User: I'd like to learn what makes a small designed protein suit its target, by following one set of designs. The target is a single-stranded DNA-binding protein from Gammaproteobacteria, perhaps only one domain of it. Here are the two starting chains.
Target: MASRGINKVILVGNLGQDPEVRYMPNSNAVTTLSIATSESWRDKQTGEMKEQTEWHRVVLFGKLAEVASEYLRKGSQVYIEGQLRTRKWQDQHGQDRYSTEVVVNVNGSMQMLGSRQHSGSPSSDRKA
Starting binder: PVYSGRDYEYYSEAELEASIRSLEQYLAEAEAAYREVLRLLRRDPDNEALIARSEELHEDISDYETYIEILEQLLEIVRARNQ

Computed backbone of the complex, before any changes:
């Protein structure tokens, strides 16, 4: 038996900053995206609208990394299919730290959605 | 447009194999460097340059391991099509 369970993440969200691109020694690119997804609902007891934003770190390699770094910008909307990857490391105080990322692997994909937001408005425009 | 994780299917088996060998070498070098930096940090744990270097190396190791895994999966796909 090869594997058990499903490790699939699907995200539709907006970049919080321009992509960060890095290059490996052989010039292969690695690009990291910070993608916001939001959920809103009405608080049943107060009637107030509530909103919660979750930030996702998405990592792309090679050709996908190059395309992302070239065409995506802060505010761009993107569709991502990937998988969760958690790495464990120790900080300088000996404490375990965990970083969870969404990696776009061979079974994943990226699709650019919609138009870029015009630059004449600050990032304070939060209405859809 | 949709950009797939399989966009590397244009590469030959030889190109994928060479890329994997190259990344395996980088991984081994990064792992050796990481062990040395950790050894130095045990003796000088507040050294900010060593701390930053250890974090960089850990990220590099993770990236190399991940990309090797991706390329190995692509290689398997390409080999299956060439049969």
């Amino acid at each position: 038996m090869a594997s058990r369970g499903i490790n699939k993440v699907i995200l539709v969200g907006n970049l919080g900053q321009d992509p960060e691109v890095r290059y490996m020694p052989n010039s292969n690119a690695v690009t990291t995206l910070s993608i916001a997804t939001s959920e809103s609902w009405r608080d049943k007891q107060t009637g107030e609208m509530k909103e919660q934003t979750e930030w996702h770190r998405v990592v792309l390699f090679g050709k996908l990394a190059e395309v992302a770094s070239e065409y995506l910008r802060k505010g761009s909307q993107v569709y991502i299919e990937g998988q969760l990857r958690t790495r464990k490391w120790q900080d300088q105080h000996g404490q375990d730290r965990y970083s969870t990322e969404v990696v776009v692997n061979v079974n994943g994909s990226m699709q650019m959605l919609g138009s870029r937001q015009h630059s004449g408005s600050p990032s304070s425009d939060r209405k859809a | 447009p949709v950009y797939s994780g399989r966009d590397y299917e244009y590469y030959s088996e030889a190109e994928l194999e060479a890329s994997i060998r190259s990344l395996e070498q980088y991984l081994a070098e990064a792992e050796a460097a990481y062990r040395e930096v950790l050894r130095l940090l045990r003796r000088d744990p507040d050294n900010e340059a060593l701390i930053a270097r250890s974090e960089e190396l850990h990220e590099d190791i993770s990236d190399y391991e991940t990309y090797i895994e991706i390329l190995e999966q692509l290689l398997e796909i390409v080999r299956a099509r060439n049969q």
How does the starting design sit?

Advisor: It uses two regions. In the binder's N-terminal loop, Tyr3 lies against target residues Leu64, Val67, Met110 and Met112. Its second helix crosses target strands that mix greasy residues with arginines: Tyr67 meets Met24, Asn28 and Phe61, Ile70 meets Phe61 and Asn105, and the acids Glu59, Asp63 and Glu69 pair with Arg22, Arg57 or Arg85. The first helix adds Leu23 and Tyr26 near Met24, Pro25 and Asn26. All of this is computed: the structures are models, and so is each verdict of better or worse.

User: Start on the second helix. What do aspartate 63 to asparagine and tyrosine 64 to histidine do together?

Advisor: This variant is predicted to be harmless, with no real change, so the reference stays. Asp63 had a salt bridge with the target's Arg22 and contact with Phe61; the uncharged Asn63 gives up the bridge and makes only slight contacts. His64 still covers Met24 and Pro25, as the tyrosine did. Binder Tyr67 also gains a hydrogen bond to Asn28, which may help offset the lost charge pair.

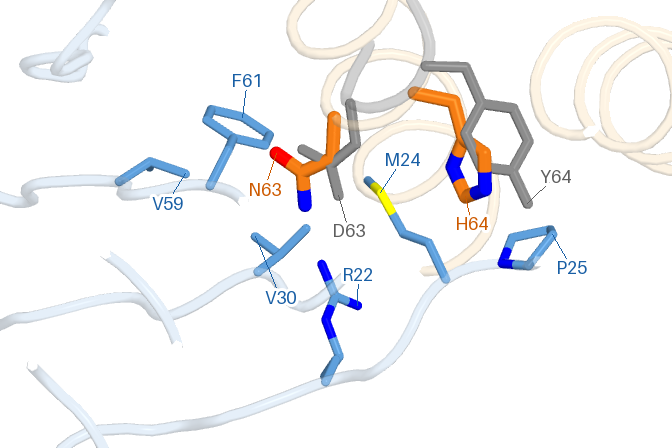
Binder mutations Asp63 to Asn and Tyr64 to His near target Arg22, Met24, Pro25 and Phe61, with the old side chains gray, the new ones orange and the target blue. Each close-up shows one of several predicted models, with close polar atoms joined by dashes; the description keeps to bonds found in a majority of the models.

User: Next, tyrosine 26 to leucine on the first helix, with isoleucine 51 to valine on the second?

Advisor: Predicted affinity holds level, and the reference is unchanged. Leu26 still rests on target Pro25 and Asn26, and Val51 still touches Gln92. Both replacements stay hydrophobic, which probably explains why so little changes.

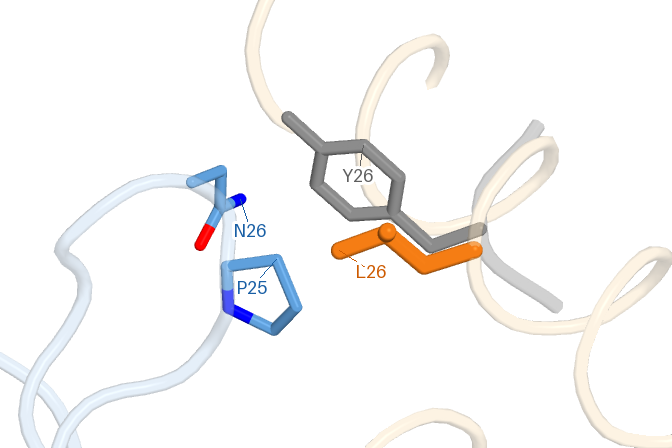
Binder mutation Tyr26 to Leu beside target Pro25 and Asn26.

User: What about glutamate 69 to lysine and isoleucine 70 to valine, further along the second helix?

Advisor: The pair is computed to be unfavorable, so it is not kept. Glu69 formed a salt bridge with the target's Arg85, and Lys69 finds no lasting partner. Val70 keeps Asn105 but loses Phe61. A positive lysine facing a positive arginine is a likely part of the problem, though this variant can't separate the two mutations.

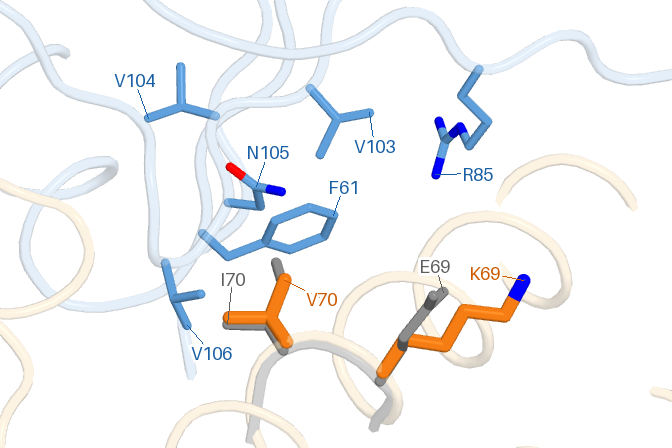
Binder mutations Glu69 to Lys and Ile70 to Val near target Phe61, Arg85 and Asn105.

User: Now arginine 6 to glutamate in the loop, and tyrosine 67 to isoleucine in the second helix?

Advisor: Predicted affinity falls sharply, and the reference stands. Arg6 had a hydrogen bond to target Asn107, which Glu6 doesn't replace. Ile67 still touches Asn28 and Phe61 but loses Met24, which the tyrosine also covered. Losing a broad aromatic ring there may matter, but the damage can't be divided between the two positions.

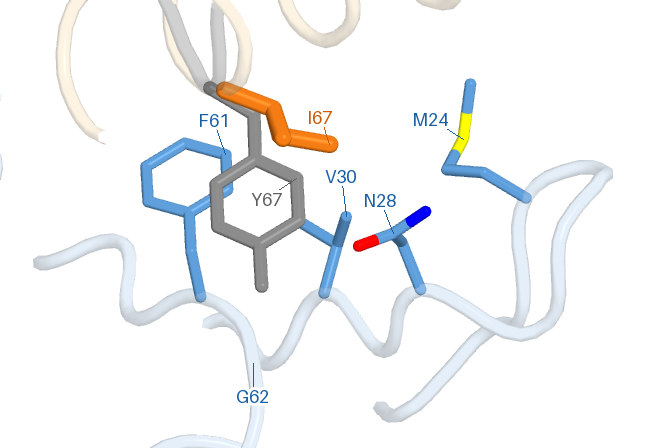
Binder mutation Tyr67 to Ile near target Met24, Asn28 and Phe61.

User: And histidine 58 to leucine with isoleucine 70 to methionine, both on the second helix?

Advisor: That variant is less likely to bind, by the model, and is dropped. His58 had a hydrogen bond to target Arg87 and lay against Arg87 and Trp89; Leu58 keeps only Trp89. Met70 holds Phe61 and Asn105 and adds Val106. Meanwhile, binder Glu69 loses its salt bridge with Arg85, although Ser62 and Asp63 now reach that arginine. The lost polar contacts may outweigh the extra greasy one.

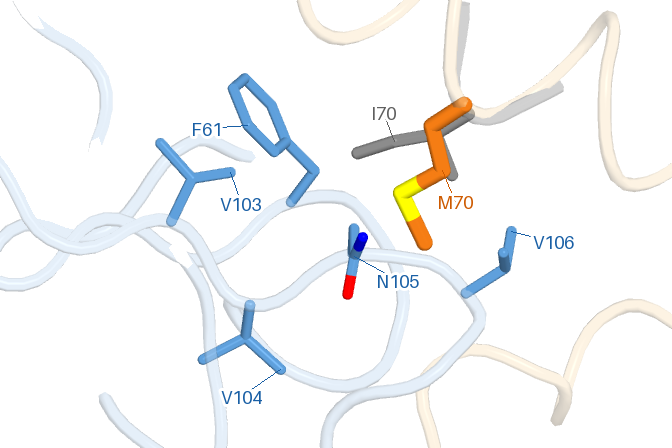
Binder mutation Ile70 to Met near target Phe61, Asn105 and Val106.

User: Try tyrosine 3 to proline in the N-terminal loop, plus glutamate 69 to glutamine.

Advisor: Together they are predicted to be harmful, and the reference remains. Tyr3 covered Leu64, Val67, Met110 and Met112 on the target and shared a backbone hydrogen bond with Met110. Pro3 keeps none of that. Gln69 makes only slight contact with Arg85, where the glutamate had a salt bridge. Proline is smaller and has no aromatic ring, so it probably leaves the greasy patch exposed, but the glutamine may share the blame.

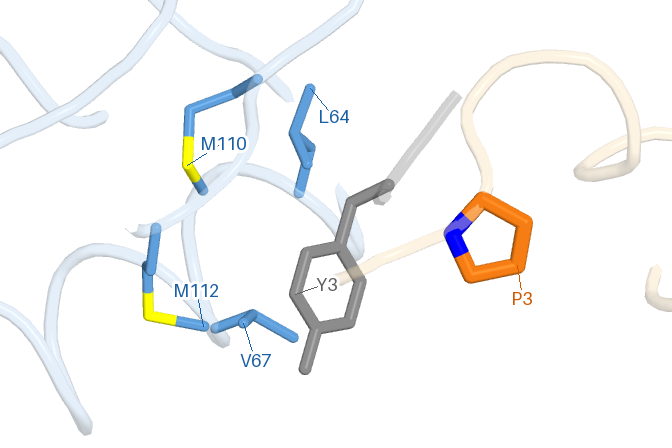
Binder mutation Tyr3 to Pro near target Leu64, Val67, Met110 and Met112.

User: Then aspartate 7 to asparagine in the loop, with isoleucine 70 to valine again?

Advisor: No meaningful change is predicted, so nothing is carried forward. Asp7 had no stable contact, and Asn7 only grazes target Lys63 and Leu64. Val70 again loses Phe61 and keeps Asn105. Small gains elsewhere, such as Tyr11 bonding to the backbone of Lys63, may balance that. Since valine 70 is tolerated here, the earlier loss alongside lysine 69 looks more like the lysine's doing.

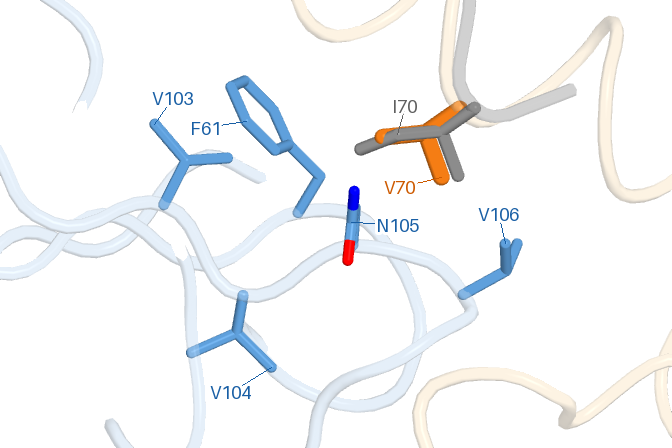
Binder mutation Ile70 to Val near target Phe61, Asn105 and Val106.

User: What happens with tyrosine 26 to proline on the first helix and histidine 58 to glutamine on the second?

Advisor: This variant is computed to be favorable, a plain gain, and becomes the reference with both mutations. The contacts don't clearly say why. Pro26 keeps target Pro25 but not Asn26, and Gln58 keeps Trp89 but loses its predecessor's hydrogen bond to Arg87. Nearby, Ser22 gains a hydrogen bond to Asn26 and Leu23 now touches it too, which may help. Neither mutation can claim the credit alone.

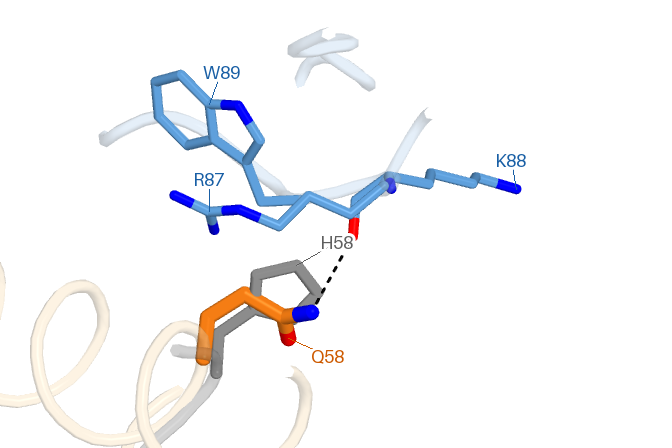
Binder mutation His58 to Gln near target Arg87 and Trp89.

User: From that reference, how about serine 4 to glutamate in the loop and glutamate 69 to tyrosine?

Advisor: Predicted affinity falls, and the reference stays put. Ser4 made only slight contacts, and Glu4 does little more beside target Gly108 and Ser109. Tyr69 still lies against Arg85, but the salt bridge is gone. Contact without a negative charge is probably a poorer match for that arginine.

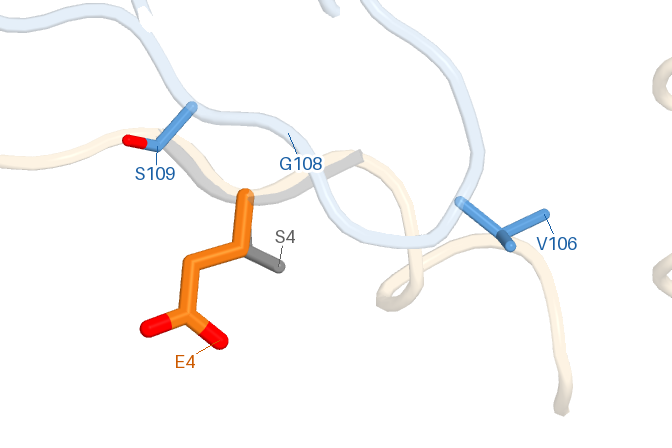
Binder mutation Ser4 to Glu near target Gly108 and Ser109.

User: Arginine 6 to leucine in the loop, with leucine 23 to methionine on the first helix?

Advisor: By the model, this one is less likely to bind, so it is set aside. Arg6 was lying against target Val106; Leu6 has a backbone-to-backbone hydrogen bond there instead. Met23 keeps both Met24 and Asn26. Contacts from Tyr10 to Lys63 and from Tyr67 to Gly62 disappear. The listed contacts don't settle which mutation does the harm.

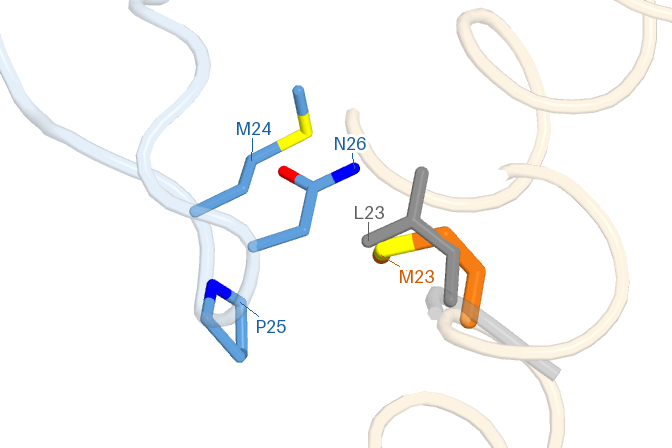
Binder mutation Leu23 to Met near target Met24, Pro25 and Asn26.

User: What of tyrosine 34 to histidine on the first helix and proline 45 to asparagine in the loop between the helices?

Advisor: The verdict is neutral, and the reference doesn't move. Tyr34 made only slight contact with target Trp89 and Gln90, and His34 makes nothing lasting. Asn45 gains a hydrogen bond from its backbone to Gln92. With so little resting on either side chain beforehand, a small effect seems reasonable.

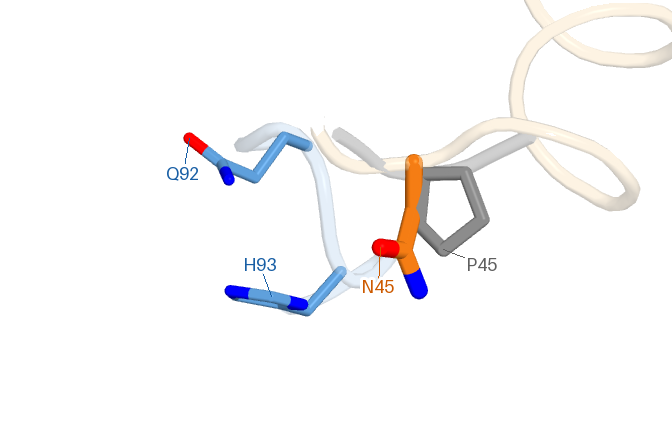
Binder mutation Pro45 to Asn near target Gln92 and His93.

User: Back to the N-terminal loop: tyrosine 3 to phenylalanine, together with leucine 74 to isoleucine late in the second helix?

Advisor: The two are predicted to be harmless, leaving the reference as it is. Phe3 keeps every main contact of the tyrosine: Leu64, Val67, Met110 and Met112, plus the backbone hydrogen bond with Met110. Ile74 still covers target Val106. It seems the ring matters at position 3 more than the hydroxyl does.

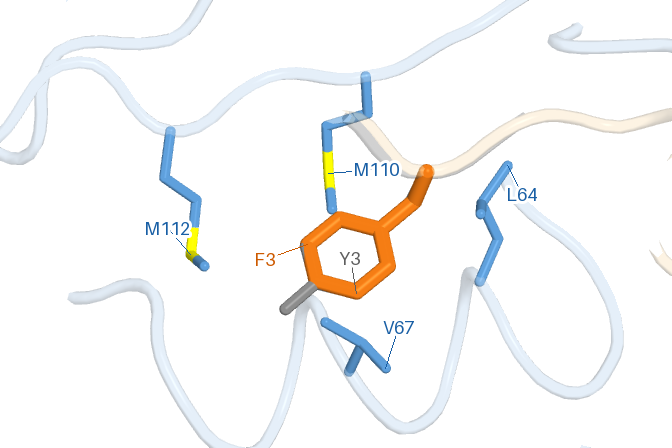
Binder mutation Tyr3 to Phe near target Leu64, Val67, Met110 and Met112.

User: And serine 19 to glutamine on the first helix, with tyrosine 64 to phenylalanine on the second?

Advisor: Predicted affinity is about the same, so the reference is kept. Ser19 only brushed target Asn26 and Asn28, whereas Gln19 forms a hydrogen bond to Asn28. Phe64 covers Met24 and Pro25 just as Tyr64 did, which suggests that the hydroxyl adds little there.

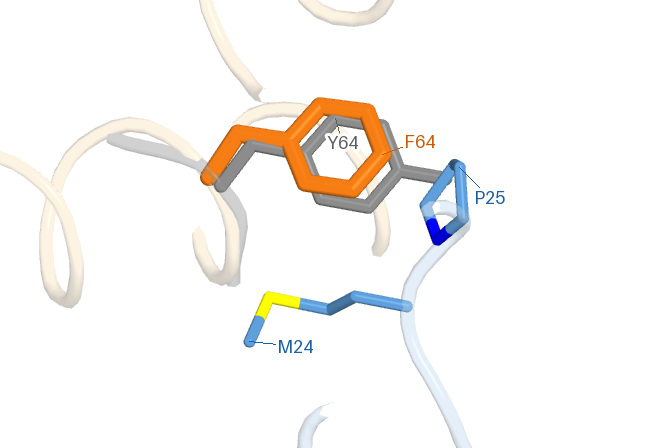
Binder mutation Tyr64 to Phe near target Met24 and Pro25.

User: Now serine 62 to isoleucine and glutamate 69 to arginine, both on the second helix.

Advisor: The combination is computed to be unfavorable, and the reference holds. Ile62 gains fuller contact with target Arg87 than the serine had. Arg69, however, swaps a salt bridge with Arg85 for two positive charges close together. That repulsion is the likelier cause, although the isoleucine isn't cleared.

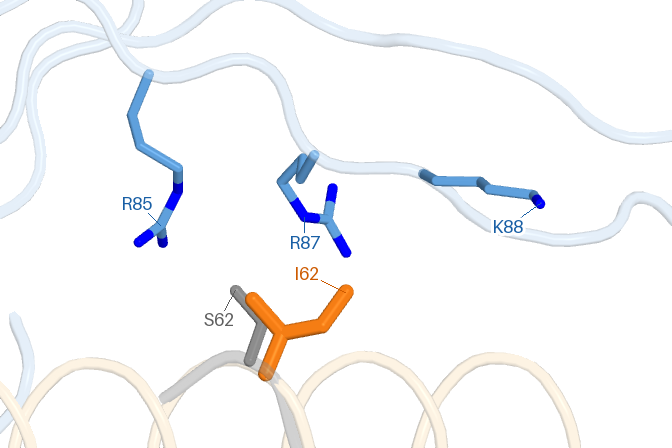
Binder mutation Ser62 to Ile near target Arg85 and Arg87.

User: Serine 19 to aspartate, with glutamate 59 to serine?

Advisor: The model sees no real difference, and the reference carries on. Asp19 makes the same slight contacts with Asn26 and Asn28 as Ser19. Glu59 had salt bridges with target Arg22 and Arg57, and Ser59 only grazes Arg22. Gln58 does gain a hydrogen bond to the backbone of Gln90, which may compensate in part. Not every charge pair seems to carry equal weight.

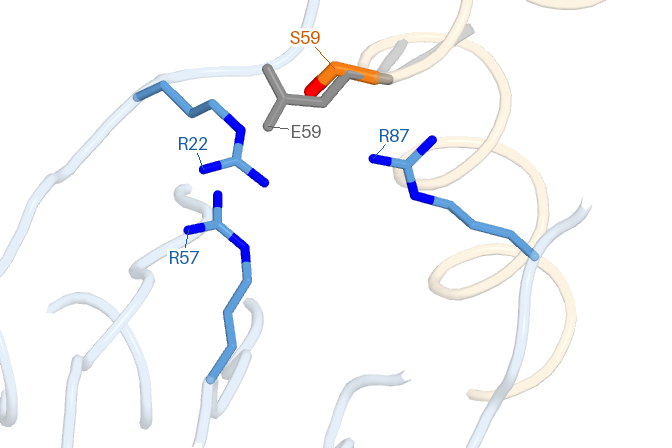
Binder mutation Glu59 to Ser near target Arg22 and Arg57.

User: What about tyrosine 67 to valine and glutamate 69 to serine?

Advisor: Predicted affinity drops by a large margin, and the reference stays. Tyr67 covered target Met24, Asn28, Phe61 and Gly62 and had a hydrogen bond to Asn28. Val67 reaches only Met24 and Phe61. Ser69 leaves Arg85 without its salt bridge. Valine is probably too small for this site, but both losses arrive together.

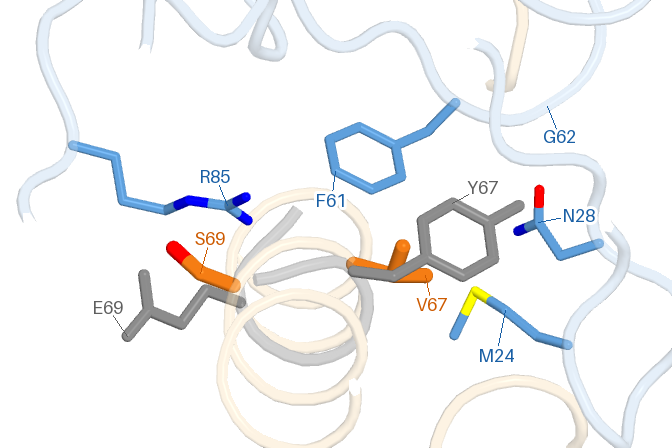
Binder mutations Tyr67 to Val and Glu69 to Ser near target Met24, Asn28, Phe61 and Arg85.

User: And serine 19 to isoleucine with tyrosine 67 to phenylalanine?

Advisor: This variant is more likely to bind, by the model, a plain improvement, and both mutations pass into the reference. Ile19 touches Asn26 and Asn28 as lightly as the serine did. Phe67 keeps Met24, Asn28 and Phe61 while losing the tyrosine's hydrogen bond to Asn28; Tyr8 now supplies one. Asp7 also bonds to the backbone of target Leu64. A ring without a polar group may suit this greasy site, though the isoleucine could contribute.

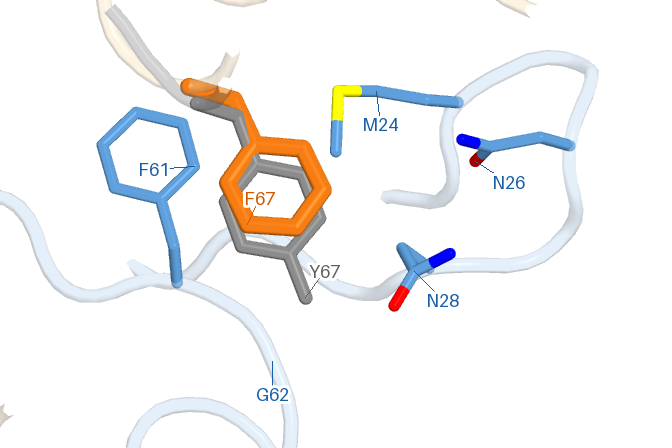
Binder mutation Tyr67 to Phe near target Met24, Asn28 and Phe61.

User: Next, tyrosine 3 to lysine in the loop and threonine 66 to valine on the second helix?

Advisor: They are predicted to be harmful as a pair, so neither is kept. Lys3 only grazes Leu64 and Met110, losing Val67, Met112 and the backbone bond that Tyr3 had. Val66 keeps Phe61 and Val103 and adds Arg85. A charged, flexible lysine is probably a poor substitute for a ring on a greasy patch.

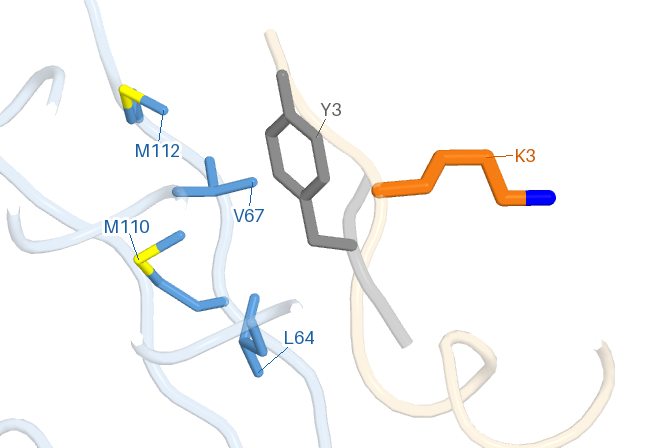
Binder mutation Tyr3 to Lys near target Leu64, Val67, Met110 and Met112.

User: Which design comes out on top, and what does this target want from a binder?

Advisor: The best is the reference carrying serine 19 to isoleucine, tyrosine 26 to proline, histidine 58 to glutamine and tyrosine 67 to phenylalanine. It is predicted to be far better than the start.
Final binder: PVYSGRDYEYYSEAELEAIIRSLEQPLAEAEAAYREVLRLLRRDPDNEALIARSEELQEDISDYETFIEILEQLLEIVRARNQ

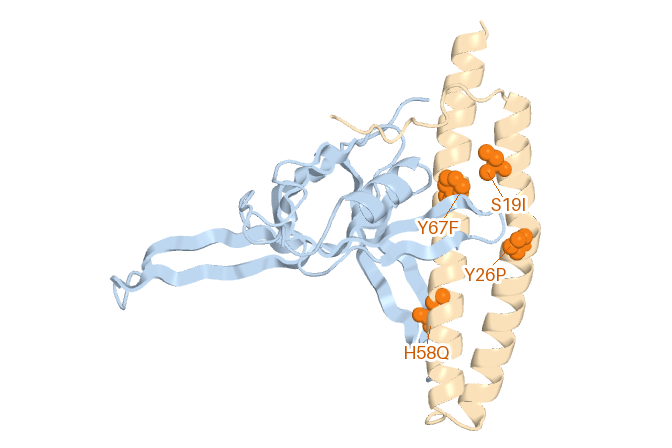
The whole final complex, with the target pale blue, the binder pale orange and the side chains that differ from the start as orange spheres.

The predictions favor an aromatic ring at binder position 3, against target Leu64, Val67, Met110 and Met112: phenylalanine is tolerated, while the variants with proline or lysine lose. They also favor a ring at position 67, over Met24, Asn28 and Phe61. Phenylalanine appears in a gain, and isoleucine and valine appear in the two heaviest losses.

Position 69 seems to want glutamate, facing Arg85. Lysine, glutamine, tyrosine, arginine and serine all come with losses, so avoid giving up that negative charge, and above all avoid reversing it. Each of those had a partner mutation, so the case is strong but not isolated. Arginine 6 is also best left alone, since both variants that change it lose.

Elsewhere there is more freedom. Position 64 accepts histidine or phenylalanine over Met24 and Pro25, and the charges at 59 and 63 look replaceable, at least in the pairs tried. Position 70 tolerates valine in one pairing. Proline 26 and glutamine 58 are worth keeping together, because nothing shows which one helps. Whether any of these designs truly binds is still unknown.